The target is the molybdopterin synthase catalytic subunit from Acetobacteraceae.

Target sequence: MSRFLIADRAVDIGALRETLLKPEAGGFCTFEGWVRQTNDGRLVSAIEYEAFASLAISEGRSILDEVRERFDITATCAMHRTGYLPVGDLAVWIGVAAPHRDAAFKACRYVIDEIKRRVPIWKREHYVDGQIEWVACHHVG

Starting antibody Fv, each chain numbered sequentially: VH: EVQLQQSGPELVKPGASVKVSCKASGYPLTGGAIYWVKQNHGESLEWIAYIFLGDGKTFYNQKFQGKATVTLDKSSSTAFMHLNSLTSEDSAVYYCAREKKLATFWGQGTLVTVSA VL: QAVVTQESALTTSPGETVTLTCRSSTGAMADLLYVNWVQEKPDHLFSGLIGVMNVRVPGVPARFSGSLTGDKAVLTITGAQTEDEAIYFCALIYNKLLVFGGGTKLTVL

Backbone model:
């Protein structure tokens, strides 16, 4: 039960969390990546995310399969947003349920680190003064 | 909406090279990927390569390494595929395609004919 | 290395529901994986039909739908029409490789 989602609009995180709650789990670890107010000392109003979704889902699923093989967990799910996200919006969500906390923490860390390294998602900052800096587009690929 | 316009048909001699263009209209090439596909006589499709529009990274089907080179010109919103050392086996229709908002969009195809 | 398998040909009639299937040699097309479906009409005219998460491409008629069941991706045409006569390819990415099926030629008589 591994799901990696690319979402072009806000997602009901509570619903995703409910799919991971199982009686055999004693711990749950989550990571939330939010759009920050600053980037390299400059004030950001929003980040725009774009993905090669076909590859992103394939790579994301592989990450979740790896984490189930390497760690004693019961369930995991991850989601990455695409589109225009104002400051404070949730860009990435990860949930890991496990019998014990150590596996939950380690697995959650593995998932976010591998997403940043492997999943083809790019970003472009929108700055407070209305400047859209296309040269500041960044990616994780 | 998103449209990919490819360059016209090419008739070339063995050993020559061709460069196929793929111009995106309506949207700049800012993120996601463009990929290239060969359709052989007999209808099979083979993936050649994709290029990530955000950073220009490429990834090739091993079968086409050394044969195809894909590039991107962001200023003109145009992707290119260069095929070298052409033989009759390279005669095919070549397509560019783009994934945008969970959907795929295809160019109209470019017929390449290699004739002795 | 993945091989993607489709029926080579199917025949249907206007108004009938027809299903096209797509299998991967790597085994299960888990219900969390997806395929893209592409239609080729005469003169090499390709159009996307079903994309990521079985989302219908804008402008594609509602009679087209995609699903994943067990080890198969399925394209369903509910109430086939004569203009649906075409070749249908599925495609997926496995291990960073984009792989196409051999295509299914659908005849609508």

All structures and binding outcomes here are computed, not measured.

## Heavy-chain G32H/R98E, light-chain L32A

Once heavy-chain G32H/R98E and light-chain L32A are introduced, the antibody is predicted to bind far more weakly. In the parent, the best design so far, heavy-chain G32 grazes target E50, A51, F52 and W122, while light-chain L32 rests on target R61. The variant cannot be placed reliably, but histidine may crowd the site, and heavy-chain E98 may repel nearby target E50.

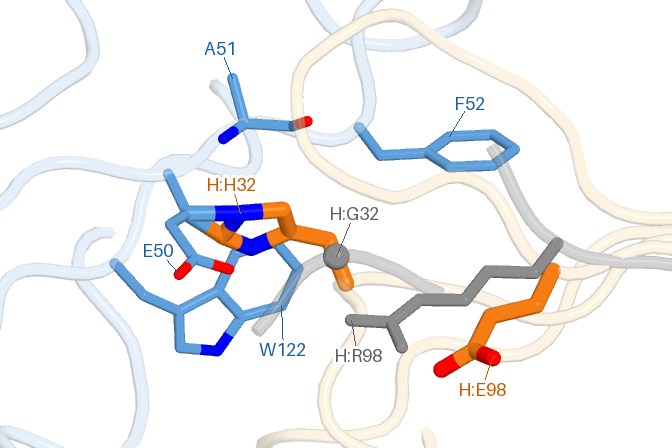
Heavy-chain G32H/R98E near target E50, A51, F52 and W122, with old side chains gray, new ones orange and target residues blue. In every panel, a dashed line is a polar contact in that particular model; the discussion ignores those that don't recur across predictions.

## Heavy-chain G31E/G32L

The heavy-chain G31E/G32L variant is modelled as engaging the target far less strongly than the parent. Heavy-chain G31 hydrogen-bonds through its backbone to target E50. No dependable pose emerges afterwards, but the same suspects recur: an acid beside an acid, and bulk replacing glycine.

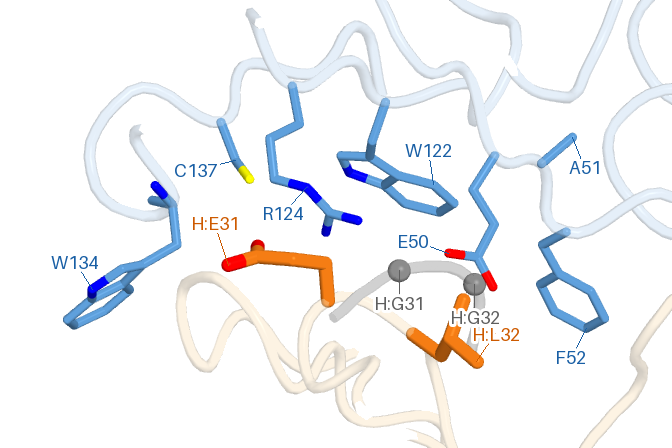
Heavy-chain G31E/G32L laid onto the parent's pose, near target E50, F52 and W122.

## Heavy-chain D55H/E99Q

When heavy-chain D55H/E99Q enters the parent, predicted binding declines sharply. Heavy-chain D55 is peripheral, whereas heavy-chain E99 hydrogen-bonds to the backbone of target A53 and S54 and to the S54 hydroxyl. A carboxylate suits the exposed amides at the start of a helix. Glutamine probably serves less well, though the variant's geometry is uncertain.

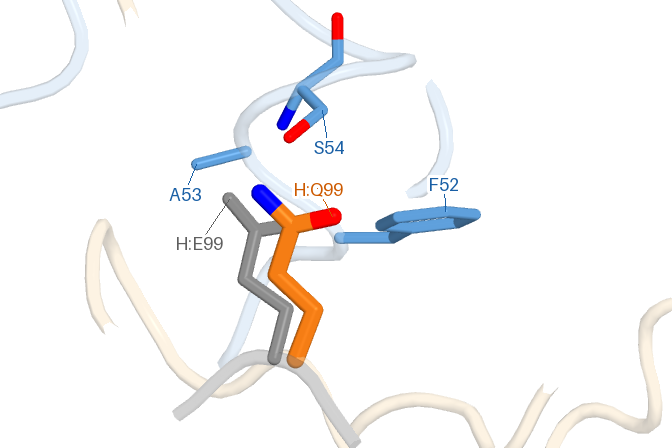
Heavy-chain E99Q laid onto the parent's pose, beside target F52, A53 and S54.

## Heavy-chain D55N/E99Y, light-chain Y34L

Should heavy-chain D55N/E99Y and light-chain Y34L be made, recognition is expected to deteriorate greatly. The helix-capping carboxylate goes again, along with the light-chain ring lying against target S54 and I57. Without a trustworthy pose, blaming the lost carboxylate remains an inference.

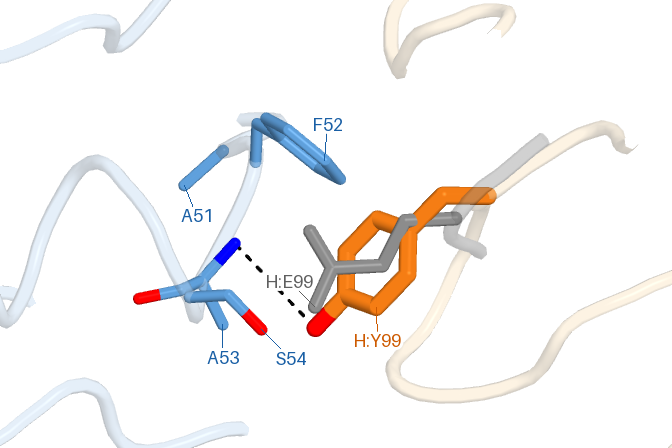
Heavy-chain E99Y beside target A51, F52, A53 and S54.

## Heavy-chain G32I/G54S, light-chain A30E

With heavy-chain G32I/G54S and light-chain A30E, the antibody becomes a much weaker predicted binder. Heavy-chain G54 only brushes target W122, as light-chain A30 does target R61. The new contacts are unresolved, but another large residue at heavy-chain 32 fits the idea of limited room.

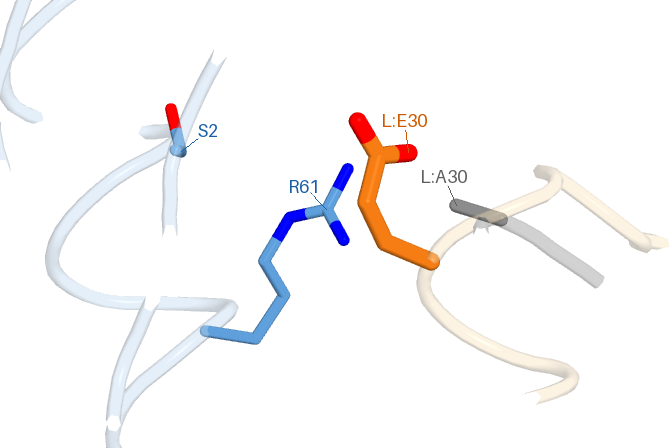
Light-chain A30E laid onto the parent's pose, near target S2 and R61.

## Heavy-chain T30R, light-chain A30E/V52H

The variant carrying heavy-chain T30R and light-chain A30E/V52H is predicted to engage less strongly than the parent. Light-chain V52 fits against target A53, S54 and I57, where a larger, polar histidine may sit poorly. The heavy-chain arginine could meet either target E50 or R124; the model is too uncertain to say.

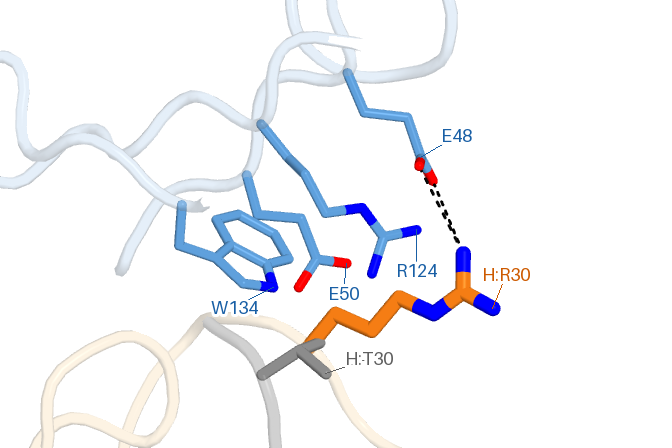
Heavy-chain T30R near target E48, E50, R124 and W134.

## Light-chain L32F/N95Y

When light-chain L32F/N95Y is introduced, computed binding declines, so the starting design remains the parent. Light-chain L32 leans on target R61, and light-chain N95 skims target S58. Two aromatic rings may be awkward here, but there is no reliable pose to explain the loss.

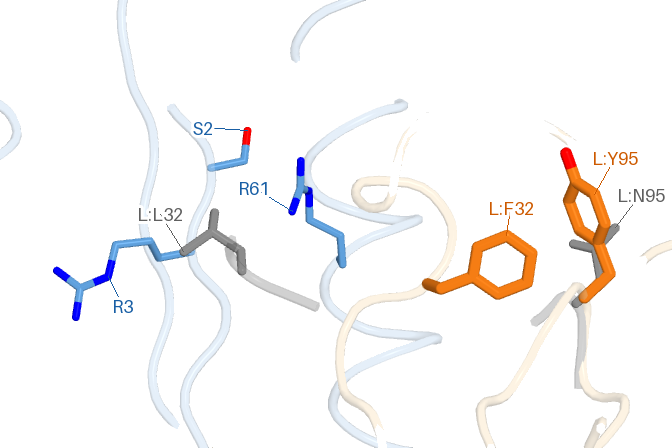
Light-chain L32F/N95Y laid onto the parent's pose, near target S2, R3 and R61.

## Heavy-chain G32M/F52W

Should heavy-chain G32M/F52W be made, predicted recognition deteriorates severely. Heavy-chain F52 nestles among target F52, L55 and W122, a hydrophobic patch suited to an aromatic ring. The variant finds no convincing placement, as with every bulky substitution at heavy-chain 32 so far, although the tryptophan may contribute.

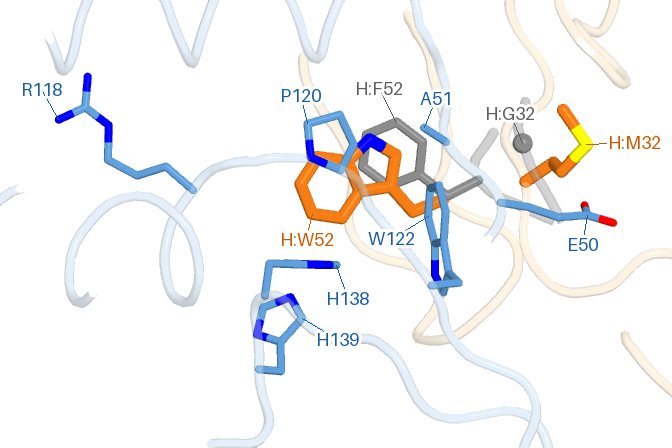
Heavy-chain G32M/F52W near target E50, A51, P120 and W122.

## Heavy-chain G32S/G54P, light-chain N95K

Once heavy-chain G32S/G54P and light-chain N95K are introduced, the antibody becomes a tighter predicted binder and the new parent. The small serine keeps glycine's light contacts. Heavy-chain P54 now packs against target W122, a plausible gain because proline rings pair well with aromatic faces. Light-chain K95 makes no lasting contact.

Meanwhile, light-chain N36 loses its hydrogen bond to target S54, heavy-chain Y50 its packing with target L55, and light-chain I93 its packing with target F52. No single mutation can be credited with the net improvement.

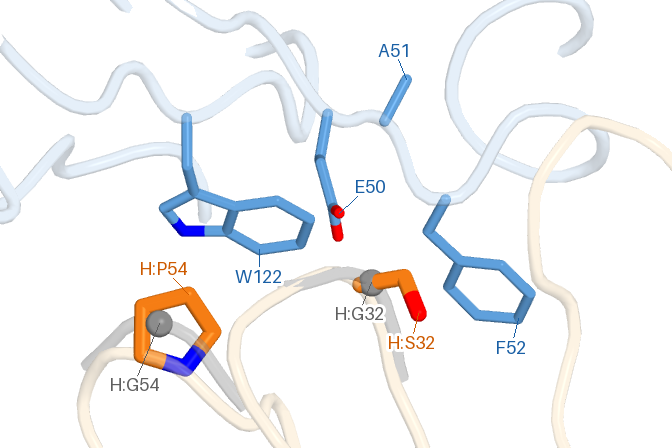
Heavy-chain G32S/G54P beside target E50, A51, F52 and W122.

## Heavy-chain Y35L/F52W

The heavy-chain Y35L/F52W variant engages less strongly than its parent in the model, and is dropped. Leucine scarcely reaches target F52, which the tyrosine packed against. Tryptophan keeps target F52 and W122 but trades L55 for P120. The contacts lost in the previous step all return, so restoring them does not guarantee a better design.

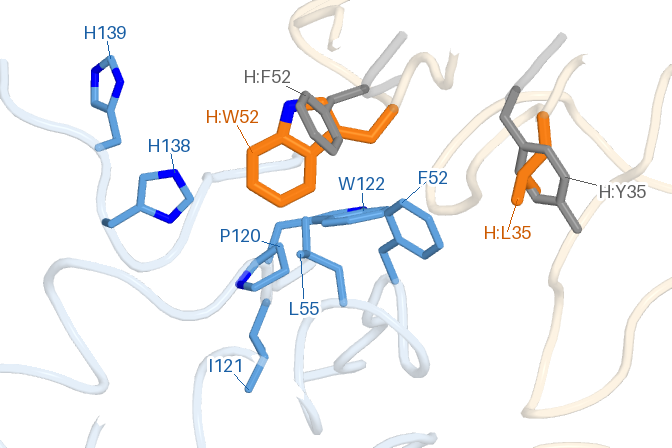
Heavy-chain Y35L/F52W among target F52, L55, P120 and W122.

## Heavy-chain T30I/E99K

When heavy-chain T30I/E99K is introduced, predicted binding falls steeply. In this parent, heavy-chain T30 touches target W134, and heavy-chain E99 still caps the target helix. The variant has no settled pose, but lysine reverses the charge and cannot accept those hydrogen bonds, a likely cause.

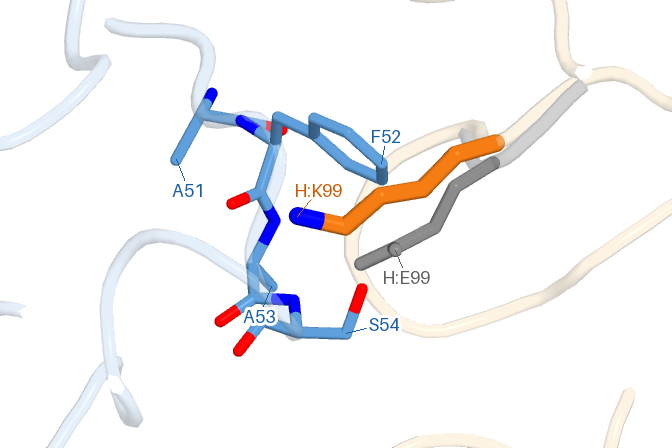
Heavy-chain E99K laid onto the parent's pose, beside target F52, A53 and S54.

## Heavy-chain I34M, light-chain Y34A

Should heavy-chain I34M and light-chain Y34A be made, recognition is expected to improve, and both are carried forward. Neither residue at heavy-chain 34 holds a target contact. The light-chain alanine keeps target S54 and I57 while releasing S58.

Elsewhere, heavy-chain S32 gains a hydrogen bond to the backbone of target A51, light-chain A30 settles onto target R61, and heavy-chain Y35 stops packing against target F52. Removing the ring may let the antibody reseat, though methionine could also act indirectly.

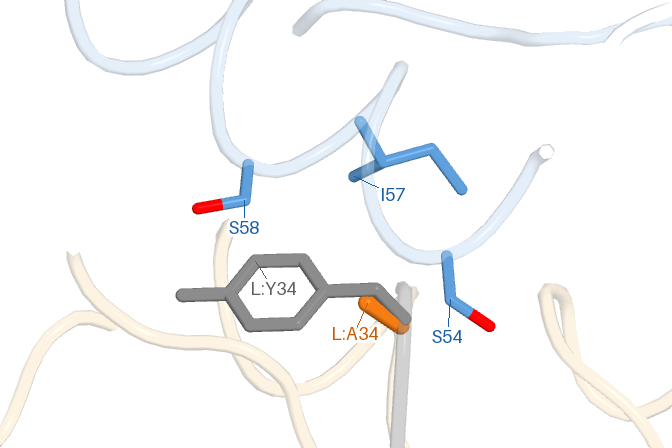
Light-chain Y34A beside target S54, I57 and S58.

## Heavy-chain S32G, light-chain M29I

With heavy-chain S32G and light-chain M29I, predicted binding is neither appreciably tighter nor weaker, and the parent stays. Glycine gives up serine's packing against target E50 and its hydrogen bond to A51, while the light-chain change removes a glancing contact with target R61. Unless the mutations offset each other, that hydrogen bond seems to add little.

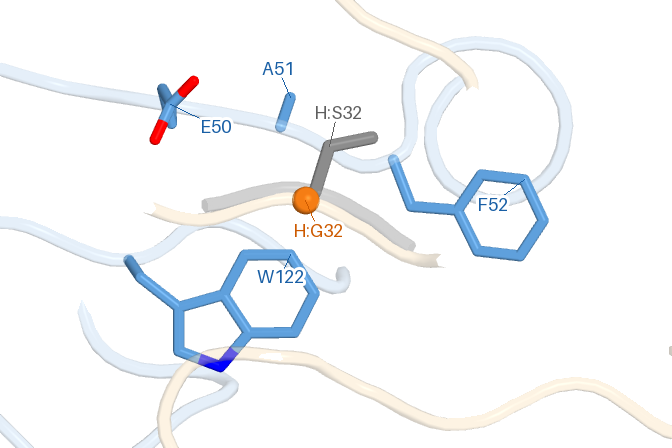
Heavy-chain S32G beside target E50, A51, F52 and W122.

## Heavy-chain L102F/A103S

The heavy-chain L102F/A103S variant is predicted to engage more strongly and becomes the parent. Where leucine packed only against target I6, phenylalanine also reaches D8 and A53. Heavy-chain 103 has no steady contact either way, so the broader ring is the likelier contributor, although it is not tested alone.

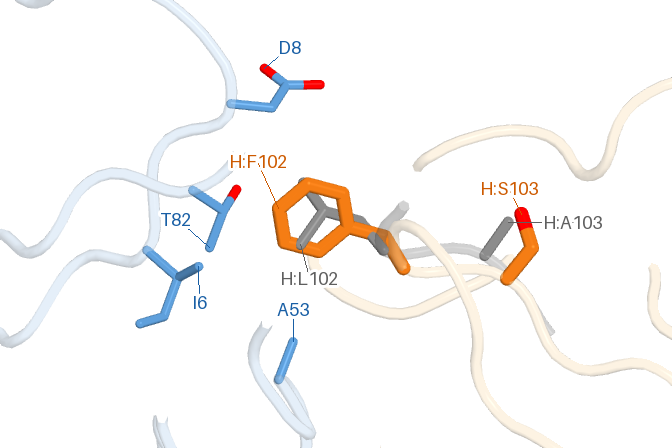
Heavy-chain L102F/A103S near target I6, D8, A53 and T82.

## Heavy-chain F102V, light-chain Y94T

When heavy-chain F102V and light-chain Y94T are introduced, modelled binding declines, and neither is kept. Valine loses target I6 and D8 and merely grazes A53, against which heavy-chain E99 also stops packing. Heavy-chain G31 regains its hydrogen bond to target E50, and light-chain 94 stays marginal beside target S58. This supports a role for the large ring at heavy-chain 102.

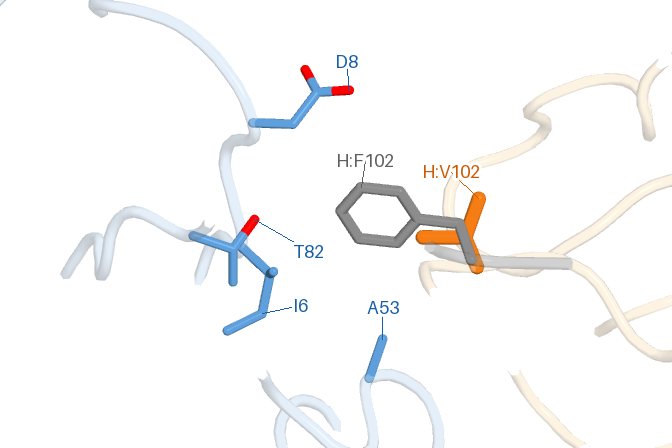
Heavy-chain F102V near target I6, D8, A53 and T82.

## What this target favors

The best design carries heavy-chain G32S/I34M/G54P/L102F/A103S and light-chain Y34A/N95K. It is predicted to bind far better than the start, with moderate confidence in its interface.

Final sequence: VH: EVQLQQSGPELVKPGASVKVSCKASGYPLTGSAMYWVKQNHGESLEWIAYIFLPDGKTFYNQKFQGKATVTLDKSSSTAFMHLNSLTSEDSAVYYCAREKKFSTFWGQGTLVTVSA VL: QAVVTQESALTTSPGETVTLTCRSSTGAMADLLAVNWVQEKPDHLFSGLIGVMNVRVPGVPARFSGSLTGDKAVLTITGAQTEDEAIYFCALIYKKLLVFGGGTKLTVL

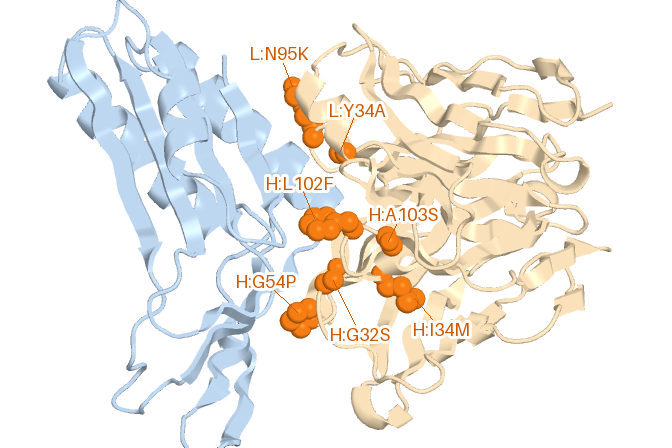
The final complex, with the target pale blue, the antibody pale orange and mutated side chains as orange spheres.

The predictions favor a polar anchor surrounded by hydrophobic packing. Glutamate at heavy-chain 99 caps the target helix at A53 and S54. Heavy-chain A33, Y50 and F52 enclose target F52, proline at heavy-chain 54 meets target W122, and phenylalanine at heavy-chain 102 covers target I6, D8 and A53. Light-chain A30, A34, V52, M53, I93 and K96 line the helix with mostly nonpolar side chains.

They also favor keeping heavy-chain 32 as small as glycine or serine. Bulk there, or loss of the heavy-chain 99 carboxylate, features in every large predicted setback, though always alongside other mutations. More tentatively, they argue against placing acids near target E50 and against shrinking heavy-chain 102.